# Fitting an antibody Fv to a Spirosoma WYL domain-containing protein

A lysine stands between a leucine and a phenylalanine on one strand of the target, a positive charge in a largely hydrophobic site built from strands, helices and loops. The target is a WYL domain-containing protein from Spirosoma, and the binder is an antibody Fv.

Target sequence: MQANITRPDEAVFIDQNKFDQLPFAIQLGALQLWGLKFTCYQHENQLRELYHFNEFFARIEYDEKGQPSSVRTHSAIQLIDFLPGELN

Starting Fv: VH: QVHLVQSGSELKKPGASVKVSCKASGYTSTYYLIKWVRQAPGQGLEWMGWILTGLGITAYAQGFTGRFVFSLDTSVDTAFLEISSLKTEDTGIYYCATTFRVPPPGGGGPLEEQEVWGRGTLVTVSS VL: QSVLTQPPSASGTPGQSVNISCSGSSSNIGRFKVYWYQQLPGTAPKLLIYRNNNRPSGVPDRFSGSKSDTSASLAISGLRSEDEADYYCATQDPSINGDLFGGGTKLTVL

Folding the sequences together gives this model.
Amino acid sequence: MQANITRPDEAVFIDQNKFDQLPFAIQLGALQLWGLKFTCYQHENQLRELYHFNEFFARIEYDEKGQPSSVRTHSAIQLIDFLPGELN
Amino acid sequence: QVHLVQSGSELKKPGASVKVSCKASGYTSTYYLIKWVRQAPGQGLEWMGWILTGLGITAYAQGFTGRFVFSLDTSVDTAFLEISSLKTEDTGIYYCATTFRVPPPGGGGPLEEQEVWGRGTLVTVSS
Amino acid sequence: QSVLTQPPSASGTPGQSVNISCSGSSSNIGRFKVYWYQQLPGTAPKLLIYRNNNRPSGVPDRFSGSKSDTSASLAISGLRSEDEADYYCATQDPSINGDLFGGGTKLTVL
Repeated sequence: MQANITRPDEAVFIDQNKFDQLPFAIQLGALQLWGLKFTCYQHENQLRELYHFNEFFARIEYDEKGQPSSVRTHSAIQLIDFLPGELN
Repeated sequence: QVHLVQSGSELKKPGASVKVSCKASGYTSTYYLIKWVRQAPGQGLEWMGWILTGLGITAYAQGFTGRFVFSLDTSVDTAFLEISSLKTEDTGIYYCATTFRVPPPGGGGPLEEQEVWGRGTLVTVSS
Repeated sequence: QSVLTQPPSASGTPGQSVNISCSGSSSNIGRFKVYWYQQLPGTAPKLLIYRNNNRPSGVPDRFSGSKSDTSASLAISGLRSEDEADYYCATQDPSINGDLFGGGTKLTVL
């Protein structure tokens, strides 16, 4: 079997700045259909999911009722500064 | 074609350290997870945690937050698992694995998940 | 709960069907997708089912997965001697910041 790493540019290409301008429902749908989900974790008792999408990363935050409430994006450099604190 | 090649068997005494390698090849992406899995003799599989290539960010499963360290050498596309202060109960096979998603045949719809595993590294800790 | 419970063994004869159960909790199977792995004797595990009921390319369609509430099931139809292996369910459990395997089921084909 020949396997390839997920290629965001083969599905839907939108840079981080353009993605940030999309409506919330569209951001969520794009991540769920074409994002590469790395992990999920809890931070301050709230569920978060981390995705790689195109050339950046995105985090879905869920409210206390378990509903998606926001999407936050990170470049690689931003994620290095941010994610270790989230996981520890 | 993605491959994970793991280093050879290790025989160690209690108190020593060991460093297991997992060399990746065939990738075209900088960012992917390398997950580590332990299997004690005659026992089941146990997730140890993961490291995010390209960035070196780690997460450890409960029970693996002490003597176990994941690291990377990106110059040779190799992930490492180091176990310090070895105990006899550390004896087992240590696998590395990676999961990635690919477009389905014909495009459209959700991505297909694929996984590649190394063959495992036997670590024996015996006095 | 962080434990996924599987029966330690299962058996069947060639051509029959078998189900392997995986019981979890609302914090894991009840919320997250279930994966199944096959481990043939002396080999590394192989992904068999992802996201509850999907097969990666190369896995025969006689393997199928399902999930209901806090439990999951792997069904193997048309059993063959080469299906004799250990089978593990897995899912995510954010309360332990990671992935969780079931205890494994040894399938014997008689």

All structures and outcomes here come from a computational model, so they are plausible predictions that no measurement has confirmed. Binder residues carry H: or L: for the heavy or light chain, and target residues have no prefix. Numbering runs sequentially along each chain.

At the start, H:Leu33 and H:Leu52 rest against Phe38, while H:Tyr31 meets His52, Phe57 and Ala76. CDR-H2 also covers helical residues between Leu79 and Leu87, and H:Arg101 hydrogen-bonds to the backbone of Gly35. The light chain gathers around Cys40, Leu47 and the lysine, Lys37. Each candidate is made from, and compared with, the best design so far, called the template.

## Candidate 1

With H:P110W + L:Q92D, computed binding goes up, and this candidate becomes the template. In CDR-L3, the glutamine's hydrogen bond to Lys37 becomes a salt bridge from L:Asp92, and contact with Cys40 persists. In CDR-H3, H:Trp110 only grazes Trp34, much as the proline grazed Leu33. Charge pairing is the likelier source of the gain, although the two replacements are not tested apart.

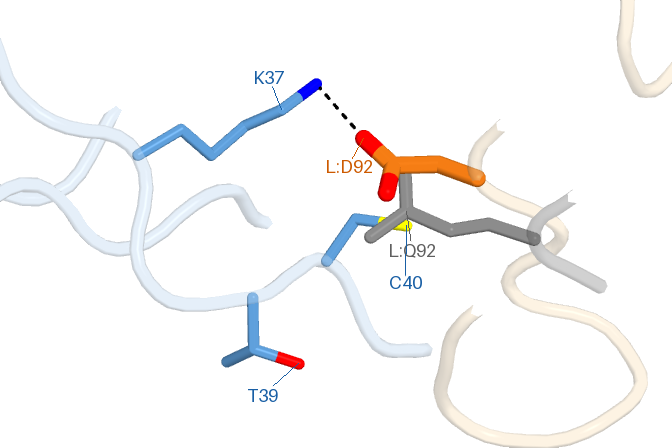
L:Q92D beside Lys37, Thr39 and Cys40, with the old side chain in gray, the new one in orange and target residues in blue. Each close-up shows one of several predicted models, with close polar atoms joined by dashes; the text counts only contacts that most of the models share.

## Candidate 2

H:W50E + H:I57T sends predicted affinity far lower. In the template, H:Trp50 lies against Thr39 and Leu87, and H:Ile57 against Leu83 and Pro84. The candidate cannot be placed reliably on the target, so its contacts are unknown. Putting a charge and a small polar group in place of two hydrophobic CDR-H2 side chains probably suits this leucine-rich surface poorly.

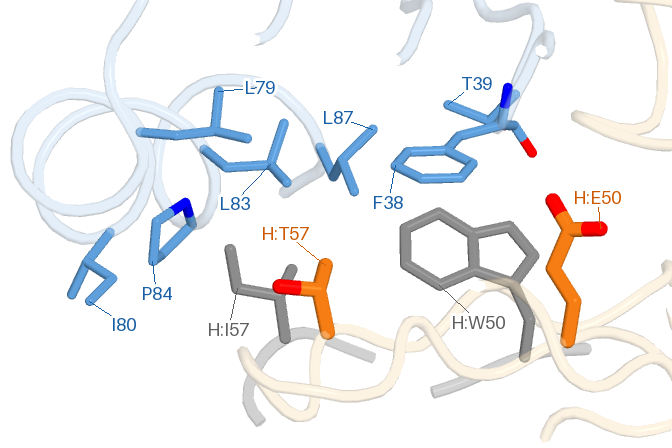
H:W50E + H:I57T with Thr39, Leu83, Pro84, Leu87 and neighbouring target residues.

## Candidate 3

Computed binding goes down for H:T28A + H:I57T + H:P103R + H:L111Y. H:Thr57 keeps the isoleucine's contact with Leu83 but loses Pro84. H:Tyr111 reaches Trp34, where the template's leucine has no stable contact, H:Arg103 brushes Asp9, and heavy position 28 stays unengaged. Thinner hydrophobic cover of the helix may outweigh these additions.

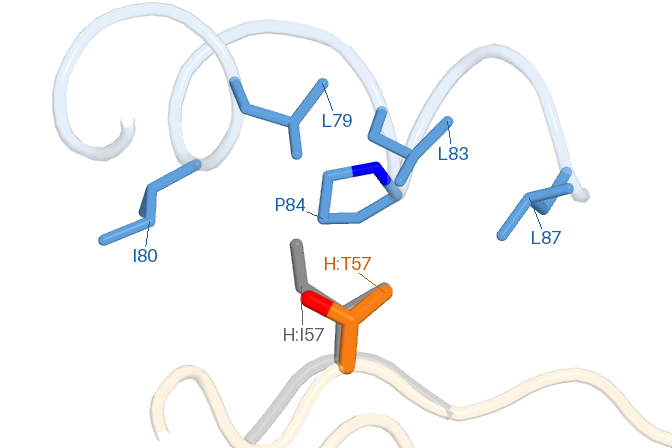
H:I57T facing Leu79, Ile80, Leu83, Pro84 and Leu87.

## Candidate 4

Predicted affinity is much lower with H:L52S + H:T99S + L:R51Q + L:D92W, and no dependable complex emerges. The replaced residues supply the template with packing on Phe38 (H:Leu52), a light touch on Leu36 (H:Thr99), a hydrogen bond to the Gln32 backbone (L:Arg51) and the Lys37 salt bridge (L:Asp92). Tryptophan cannot form that bridge, but any of the four could contribute.

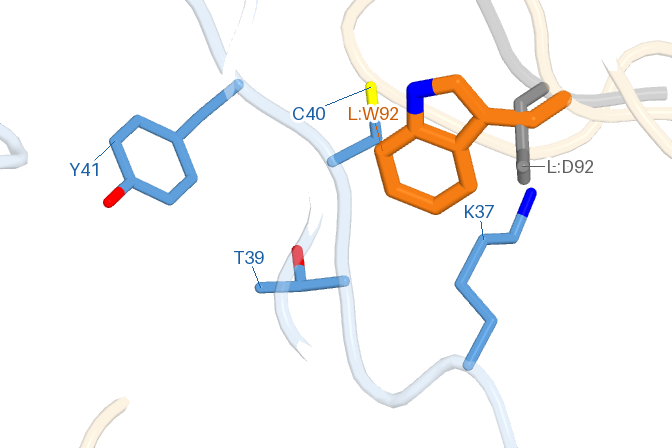
L:D92W next to Lys37, Thr39, Cys40 and Tyr41.

## Candidate 5

L:S95F + L:I96V leaves computed binding about level, so the template stays. Neither original CDR-L3 residue holds a steady contact. L:Phe95 now leans on Gln42, L:Val96 remains free, and nearby L:Asn97 gains a hydrogen bond to Asn88. These added contacts with polar residues bring no evident benefit.

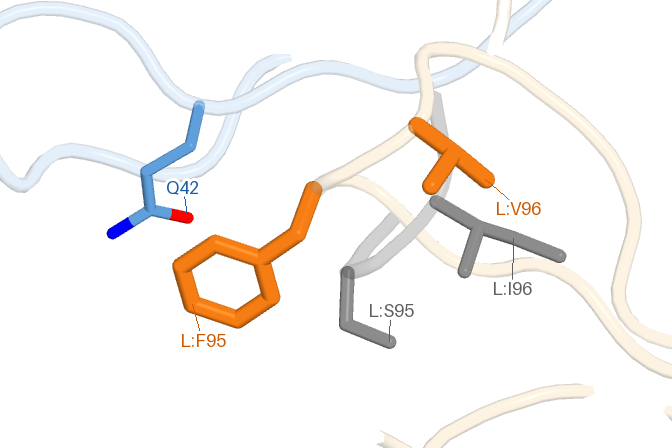
L:S95F + L:I96V near Gln42.

## Candidate 6

For H:Y31M + H:W110D, computed binding goes down sharply. In CDR-H1, methionine keeps the tyrosine's contact with Phe57 and trades Ala76 for His52, while H:Leu55 picks up Ala76. H:Asp110 skims Leu33 where tryptophan skimmed Trp34. Such modest changes do not explain the drop, though a carboxylate beside hydrophobic helix residues may be costly.

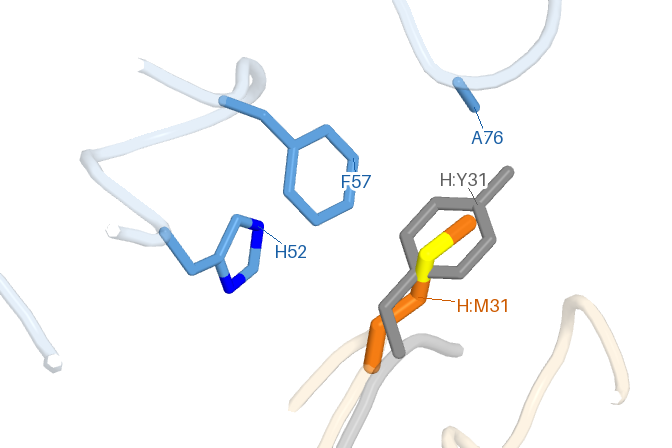
H:Y31M among His52, Phe57 and Ala76.

## Candidate 7

Predicted affinity is essentially unchanged by H:Y31N + L:R31F, which is not kept. The shorter H:Asn31 holds Phe57 but gives up Ala76. In CDR-L1, L:Phe31 adds Tyr62 and Gly66 to the arginine's contact with Leu47. Elsewhere, H:Leu55 reaches Ala76 and H:Arg101 hydrogen-bonds to the backbone of Leu33. Gains and losses may cancel.

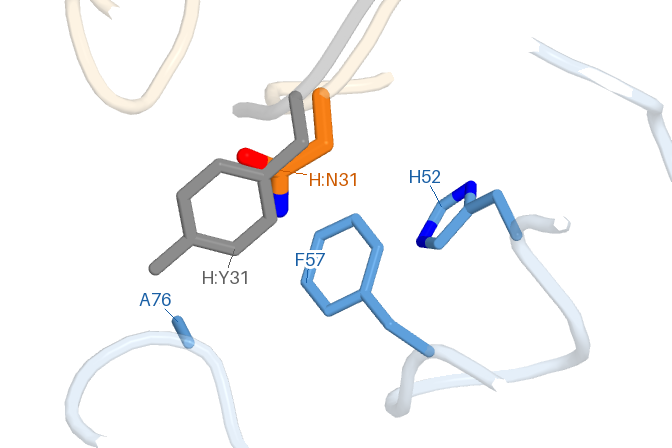
H:Y31N opposite His52, Phe57 and Ala76.

## Candidate 8

H:G26W + H:Y31F makes little difference to computed binding, and the template is retained. H:Phe31 sits on Phe57 and Ala76 just as tyrosine does, suggesting that the hydroxyl adds little. H:Trp26, like the glycine before it, finds no lasting partner on the target.

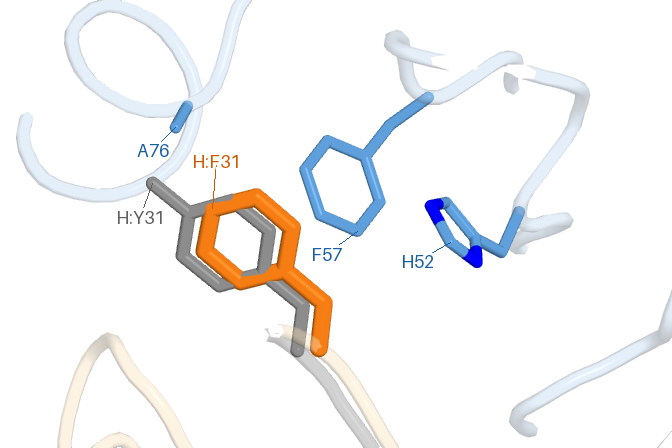
H:Y31F with His52, Phe57 and Ala76.

## Candidate 9

With H:T28L + H:Y31E + H:L33K, predicted affinity holds steady and nothing is carried forward. H:Glu31 contacts His52 and Phe57 but not Ala76, and H:Leu28 grazes Gln2 and Ala3. H:Lys33 preserves the packing on Phe38, probably through its long aliphatic stem, and hydrogen-bonds to that residue's backbone. H:Leu55 gains Ala76, H:Thr99 gains Leu36, and H:Arg101 bonds to the Leu33 backbone. The cost of partly burying two charges may offset these gains.

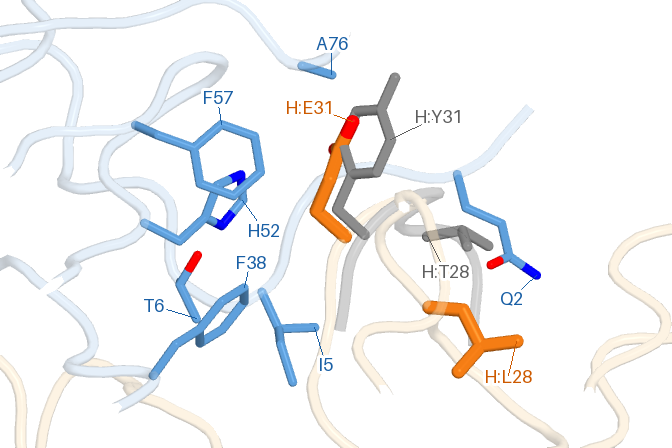
H:T28L + H:Y31E with target residues including Gln2, His52, Phe57 and Ala76.

## Candidate 10

H:S29Y + H:Y31V lowers predicted affinity. Where the serine only brushes His52, H:Tyr29 lies on loop residues Thr6 and Pro8. H:Val31 keeps Phe57 and exchanges Ala76 for Phe38, and L:Asn97 settles against Tyr41. The contacts give no clear reason for the decline.

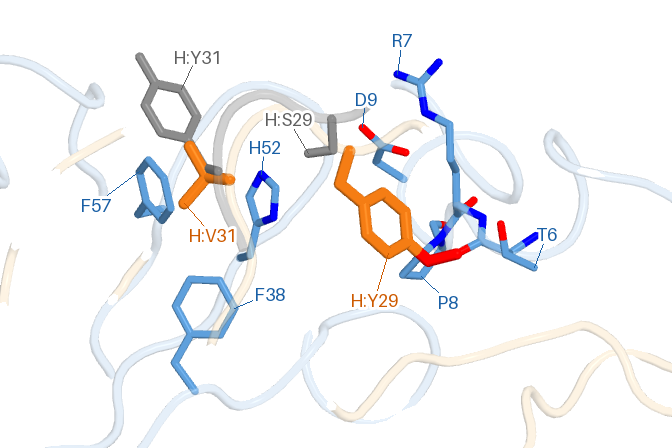
H:S29Y + H:Y31V near Thr6, Pro8, Phe38, His52 and Phe57.

## Candidate 11

Predicted affinity is higher with H:P105G + H:L111P + L:N97L, and all three enter the template. L:Asn97 only hovers near Thr39 through Gln42 and Leu87, whereas L:Leu97 nestles against Tyr41 and Leu87 and uses its backbone to hydrogen-bond to Thr39. In CDR-H3, H:Pro111 engages Pro8 and Trp34, which the template's leucine does not, and H:Arg101 gains a bond to the Leu33 backbone. Heavy position 105 remains out of contact. Closer nonpolar fit in both loops is a plausible cause, with each share unknown.

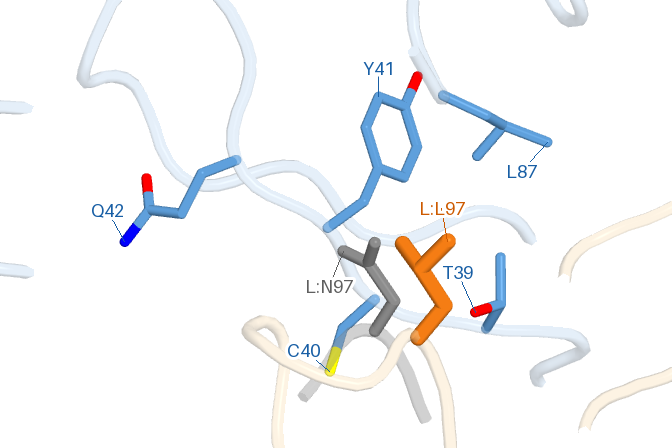
L:N97L beside Thr39, Cys40, Tyr41, Gln42 and Leu87.

## Candidate 12

Computed binding goes down steeply with H:L33P + H:G108P + L:P94V + L:L97N. The restored L:Asn97 touches Tyr41 and bonds to the Gln42 backbone, but loses Leu87 and the hydrogen bond to Thr39. L:Val94 keeps Leu47 while swapping the proline's Cys40 and Tyr41 for Gln42. H:Pro33 still meets Phe38, and heavy position 108 stays unengaged. CDR-L3 seems to fit the strand less well, and the new heavy-chain prolines may also strain their loops.

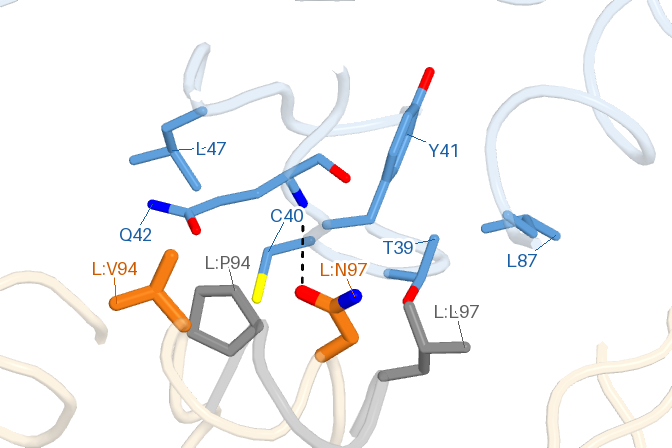
L:P94V + L:L97N along Thr39 to Gln42, with Leu47 and Leu87.

## Candidate 13

H:S29A + H:Y32F + L:D92K + L:D93G gives far lower predicted affinity and no trustworthy pose. In the template, H:Ser29, H:Tyr32 and L:Asp93 make only glancing contacts, with His52, Phe38 and Cys40 respectively. L:Asp92 pairs with Lys37, though it also lies near the like-charged Glu49. A lysine here might suit Glu49, but it would lose the bridge and could repel Lys37, making it the leading suspect.

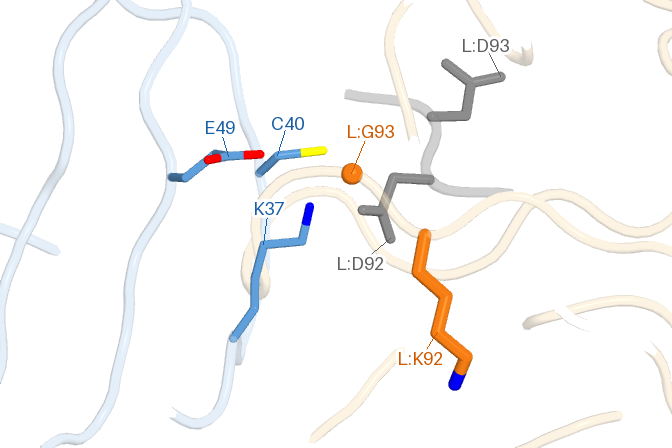
L:D92K + L:D93G, laid onto the template's pose, with Lys37, Cys40 and Glu49.

## Candidate 14

After H:Y31Q + H:E113S, computed binding goes down by a wide margin. The tyrosine in this template spans His52, Phe57 and Ala76, and glutamine retains only Phe57. H:Ser113 grazes Leu36 as the glutamate does. New contacts from H:Leu52 to Phe57, H:Thr99 to Leu36 and H:Trp110 to Pro8 do not compensate. Losing the ring may matter, but candidates 7 and 9 tolerate that loss, so an effect of H:E113S on CDR-H3 shape is also possible.

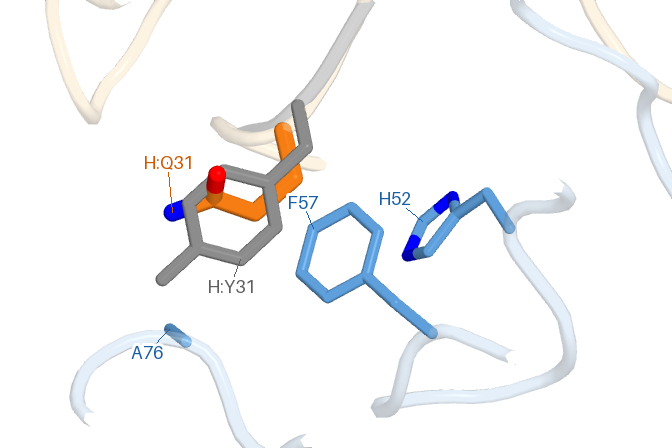
H:Y31Q facing His52, Phe57 and Ala76.

## Candidate 15

H:T28Y + H:L55T + H:T58S + H:W110H raises predicted affinity and becomes the template. H:Tyr28 lies against Arg7 and Pro8, where threonine has no regular contact. H:Arg101 gains Pro8, H:Pro103 gains Thr6, and H:His110 rests on Leu33 instead of Trp34. In CDR-H2, H:Thr55 keeps Ile80 but gives up Phe57, Ala76 and Leu79, while H:Leu52 takes up Phe57. Heavy position 58 still just brushes Leu87. Broader cover of the target's N-terminal loop may outweigh the lost helix contacts, though no replacement is isolated.

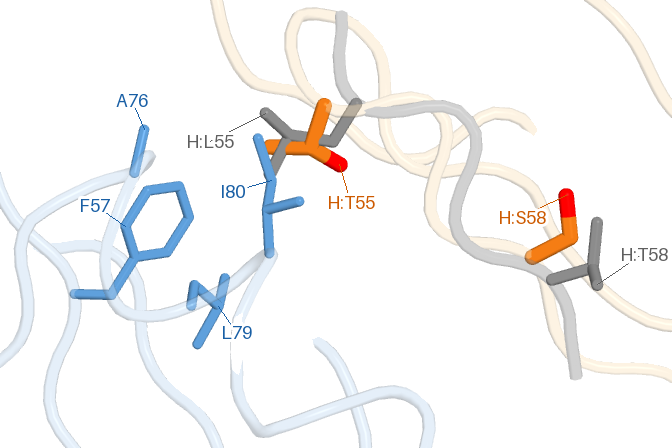
H:L55T + H:T58S near Phe57, Ala76, Leu79 and Ile80.

## Candidate 16

Predicted affinity is far lower for H:S29R + H:Y31R. H:Arg29, replacing a serine that skims His52, brings positive charge close to Arg7. H:Arg31 keeps Phe57 and Ala76 but loses His52. The binder shifts, gaining contacts at Gly35 and Leu33 while parting H:Ile57 from Pro84, H:Arg101 from Pro8 and H:Pro103 from Thr6. Repulsion from Arg7 could drive that movement.

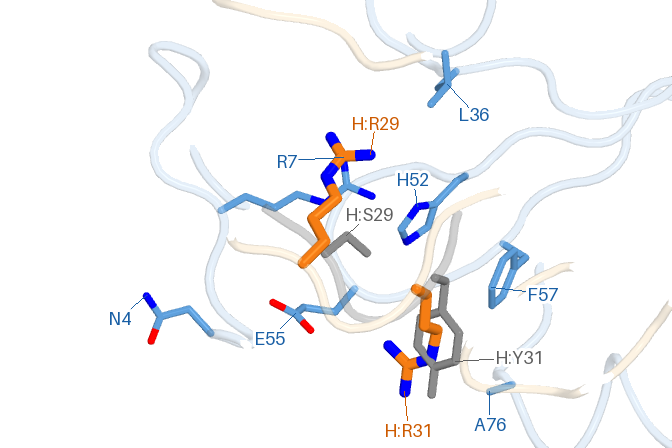
H:S29R + H:Y31R with target residues including Arg7, His52, Phe57 and Ala76.

## Candidate 17

With H:G26L + H:V102M + L:R31W + L:D92F, computed binding goes down heavily, and the model finds no convincing placement. Three of the original residues are marginal: H:Gly26 near Ile5, H:Val102 near Pro8, and L:Arg31 near Gln42 and Leu47. L:Asp92 supplies the Lys37 salt bridge, whose loss is again a likely cause, although added bulk at all four positions could contribute.

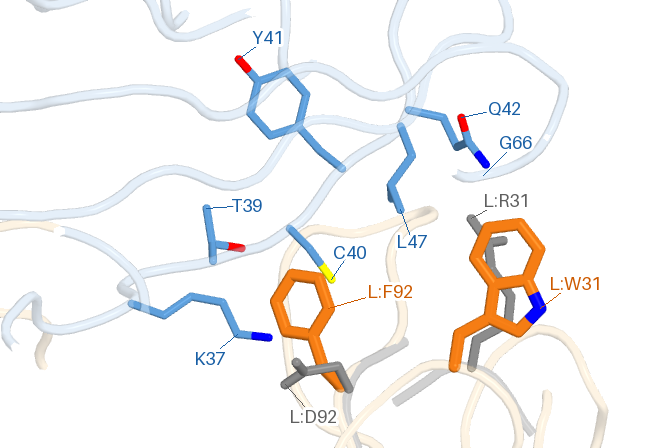
L:R31W + L:D92F around Lys37, Cys40, Gln42 and Leu47.

## Candidate 18

H:L33V + H:I57Y + H:T99L + H:P111M leaves predicted affinity much lower. H:Tyr57 keeps Leu83 and Pro84, trades Leu79 and Ile80 for Gly85 and Leu87, and hydrogen-bonds to the backbones of Pro84 and Gly85. H:Val33 holds Phe38, H:Met111 keeps Trp34 without Pro8, and H:Leu99 reaches Met1 and Asn4 where threonine grazed Leu36. The whole binder moves: H:Trp50 leaves Leu87 for Phe38, H:Arg101 loses Pro8, and H:Pro103 loses Thr6. The new hydrogen bonds apparently cannot repay the disturbed packing.

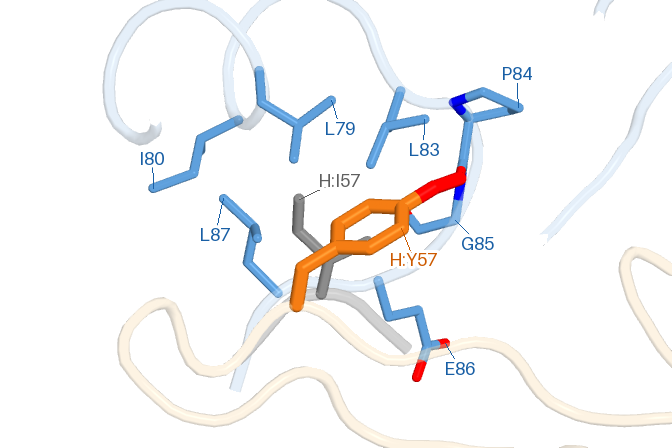
H:I57Y along Leu79, Ile80 and Leu83 through Leu87.

## The resulting design

Candidate 15 is the best design overall, with far higher predicted affinity than the start and a confidently modelled interface. Relative to the start, it carries H:T28Y + H:L55T + H:T58S + H:P105G + H:P110H + H:L111P + L:Q92D + L:N97L.

Final Fv: VH: QVHLVQSGSELKKPGASVKVSCKASGYYSTYYLIKWVRQAPGQGLEWMGWILTGTGISAYAQGFTGRFVFSLDTSVDTAFLEISSLKTEDTGIYYCATTFRVPPGGGGGHPEEQEVWGRGTLVTVSS VL: QSVLTQPPSASGTPGQSVNISCSGSSSNIGRFKVYWYQQLPGTAPKLLIYRNNNRPSGVPDRFSGSKSDTSASLAISGLRSEDEADYYCATDDPSILGDLFGGGTKLTVL

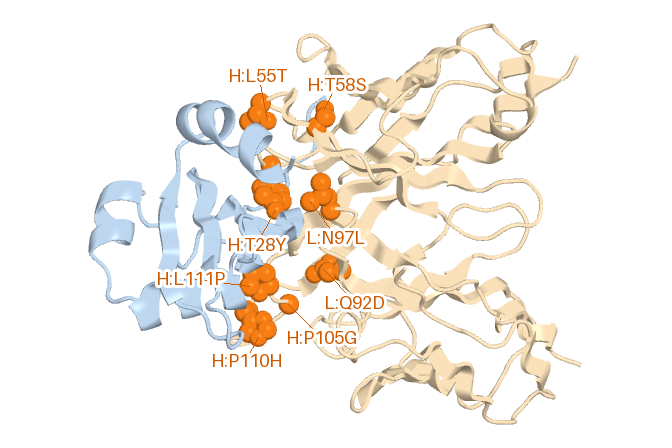
The whole final complex, with the target in pale blue, the binder in pale orange and side chains that differ from the start as orange spheres.

## What this target wants from a binder

The predictions favor one charge pair surrounded by nonpolar packing, although every candidate combines replacements and single-position preferences remain inferences. The clearest is aspartate at light position 92, facing Lys37: every candidate that removes it loses a reliable pose. Nearby, the model favors L:Pro94 and L:Leu97 against Tyr41 and its neighbours.

On the heavy chain, the favored design keeps H:Trp50 and H:Ile57 on the helical leucines, and H:Leu33 and H:Leu52 on Phe38. H:Tyr28, H:Pro103 and H:Pro111 place rings around Pro8, while H:Arg101 and L:Arg51 hydrogen-bond to the target backbone. Tyrosine or phenylalanine is the safest choice at heavy position 31, over Phe57, though asparagine and glutamate are tolerated in some combinations.

The predictions argue against bulky or positive side chains opposite Lys37, positive charge near Arg7, and polar replacements at heavy positions 50 and 57 together. They also disfavor extra contacts that come at the price of shifting the binder away from Thr6 and Pro8.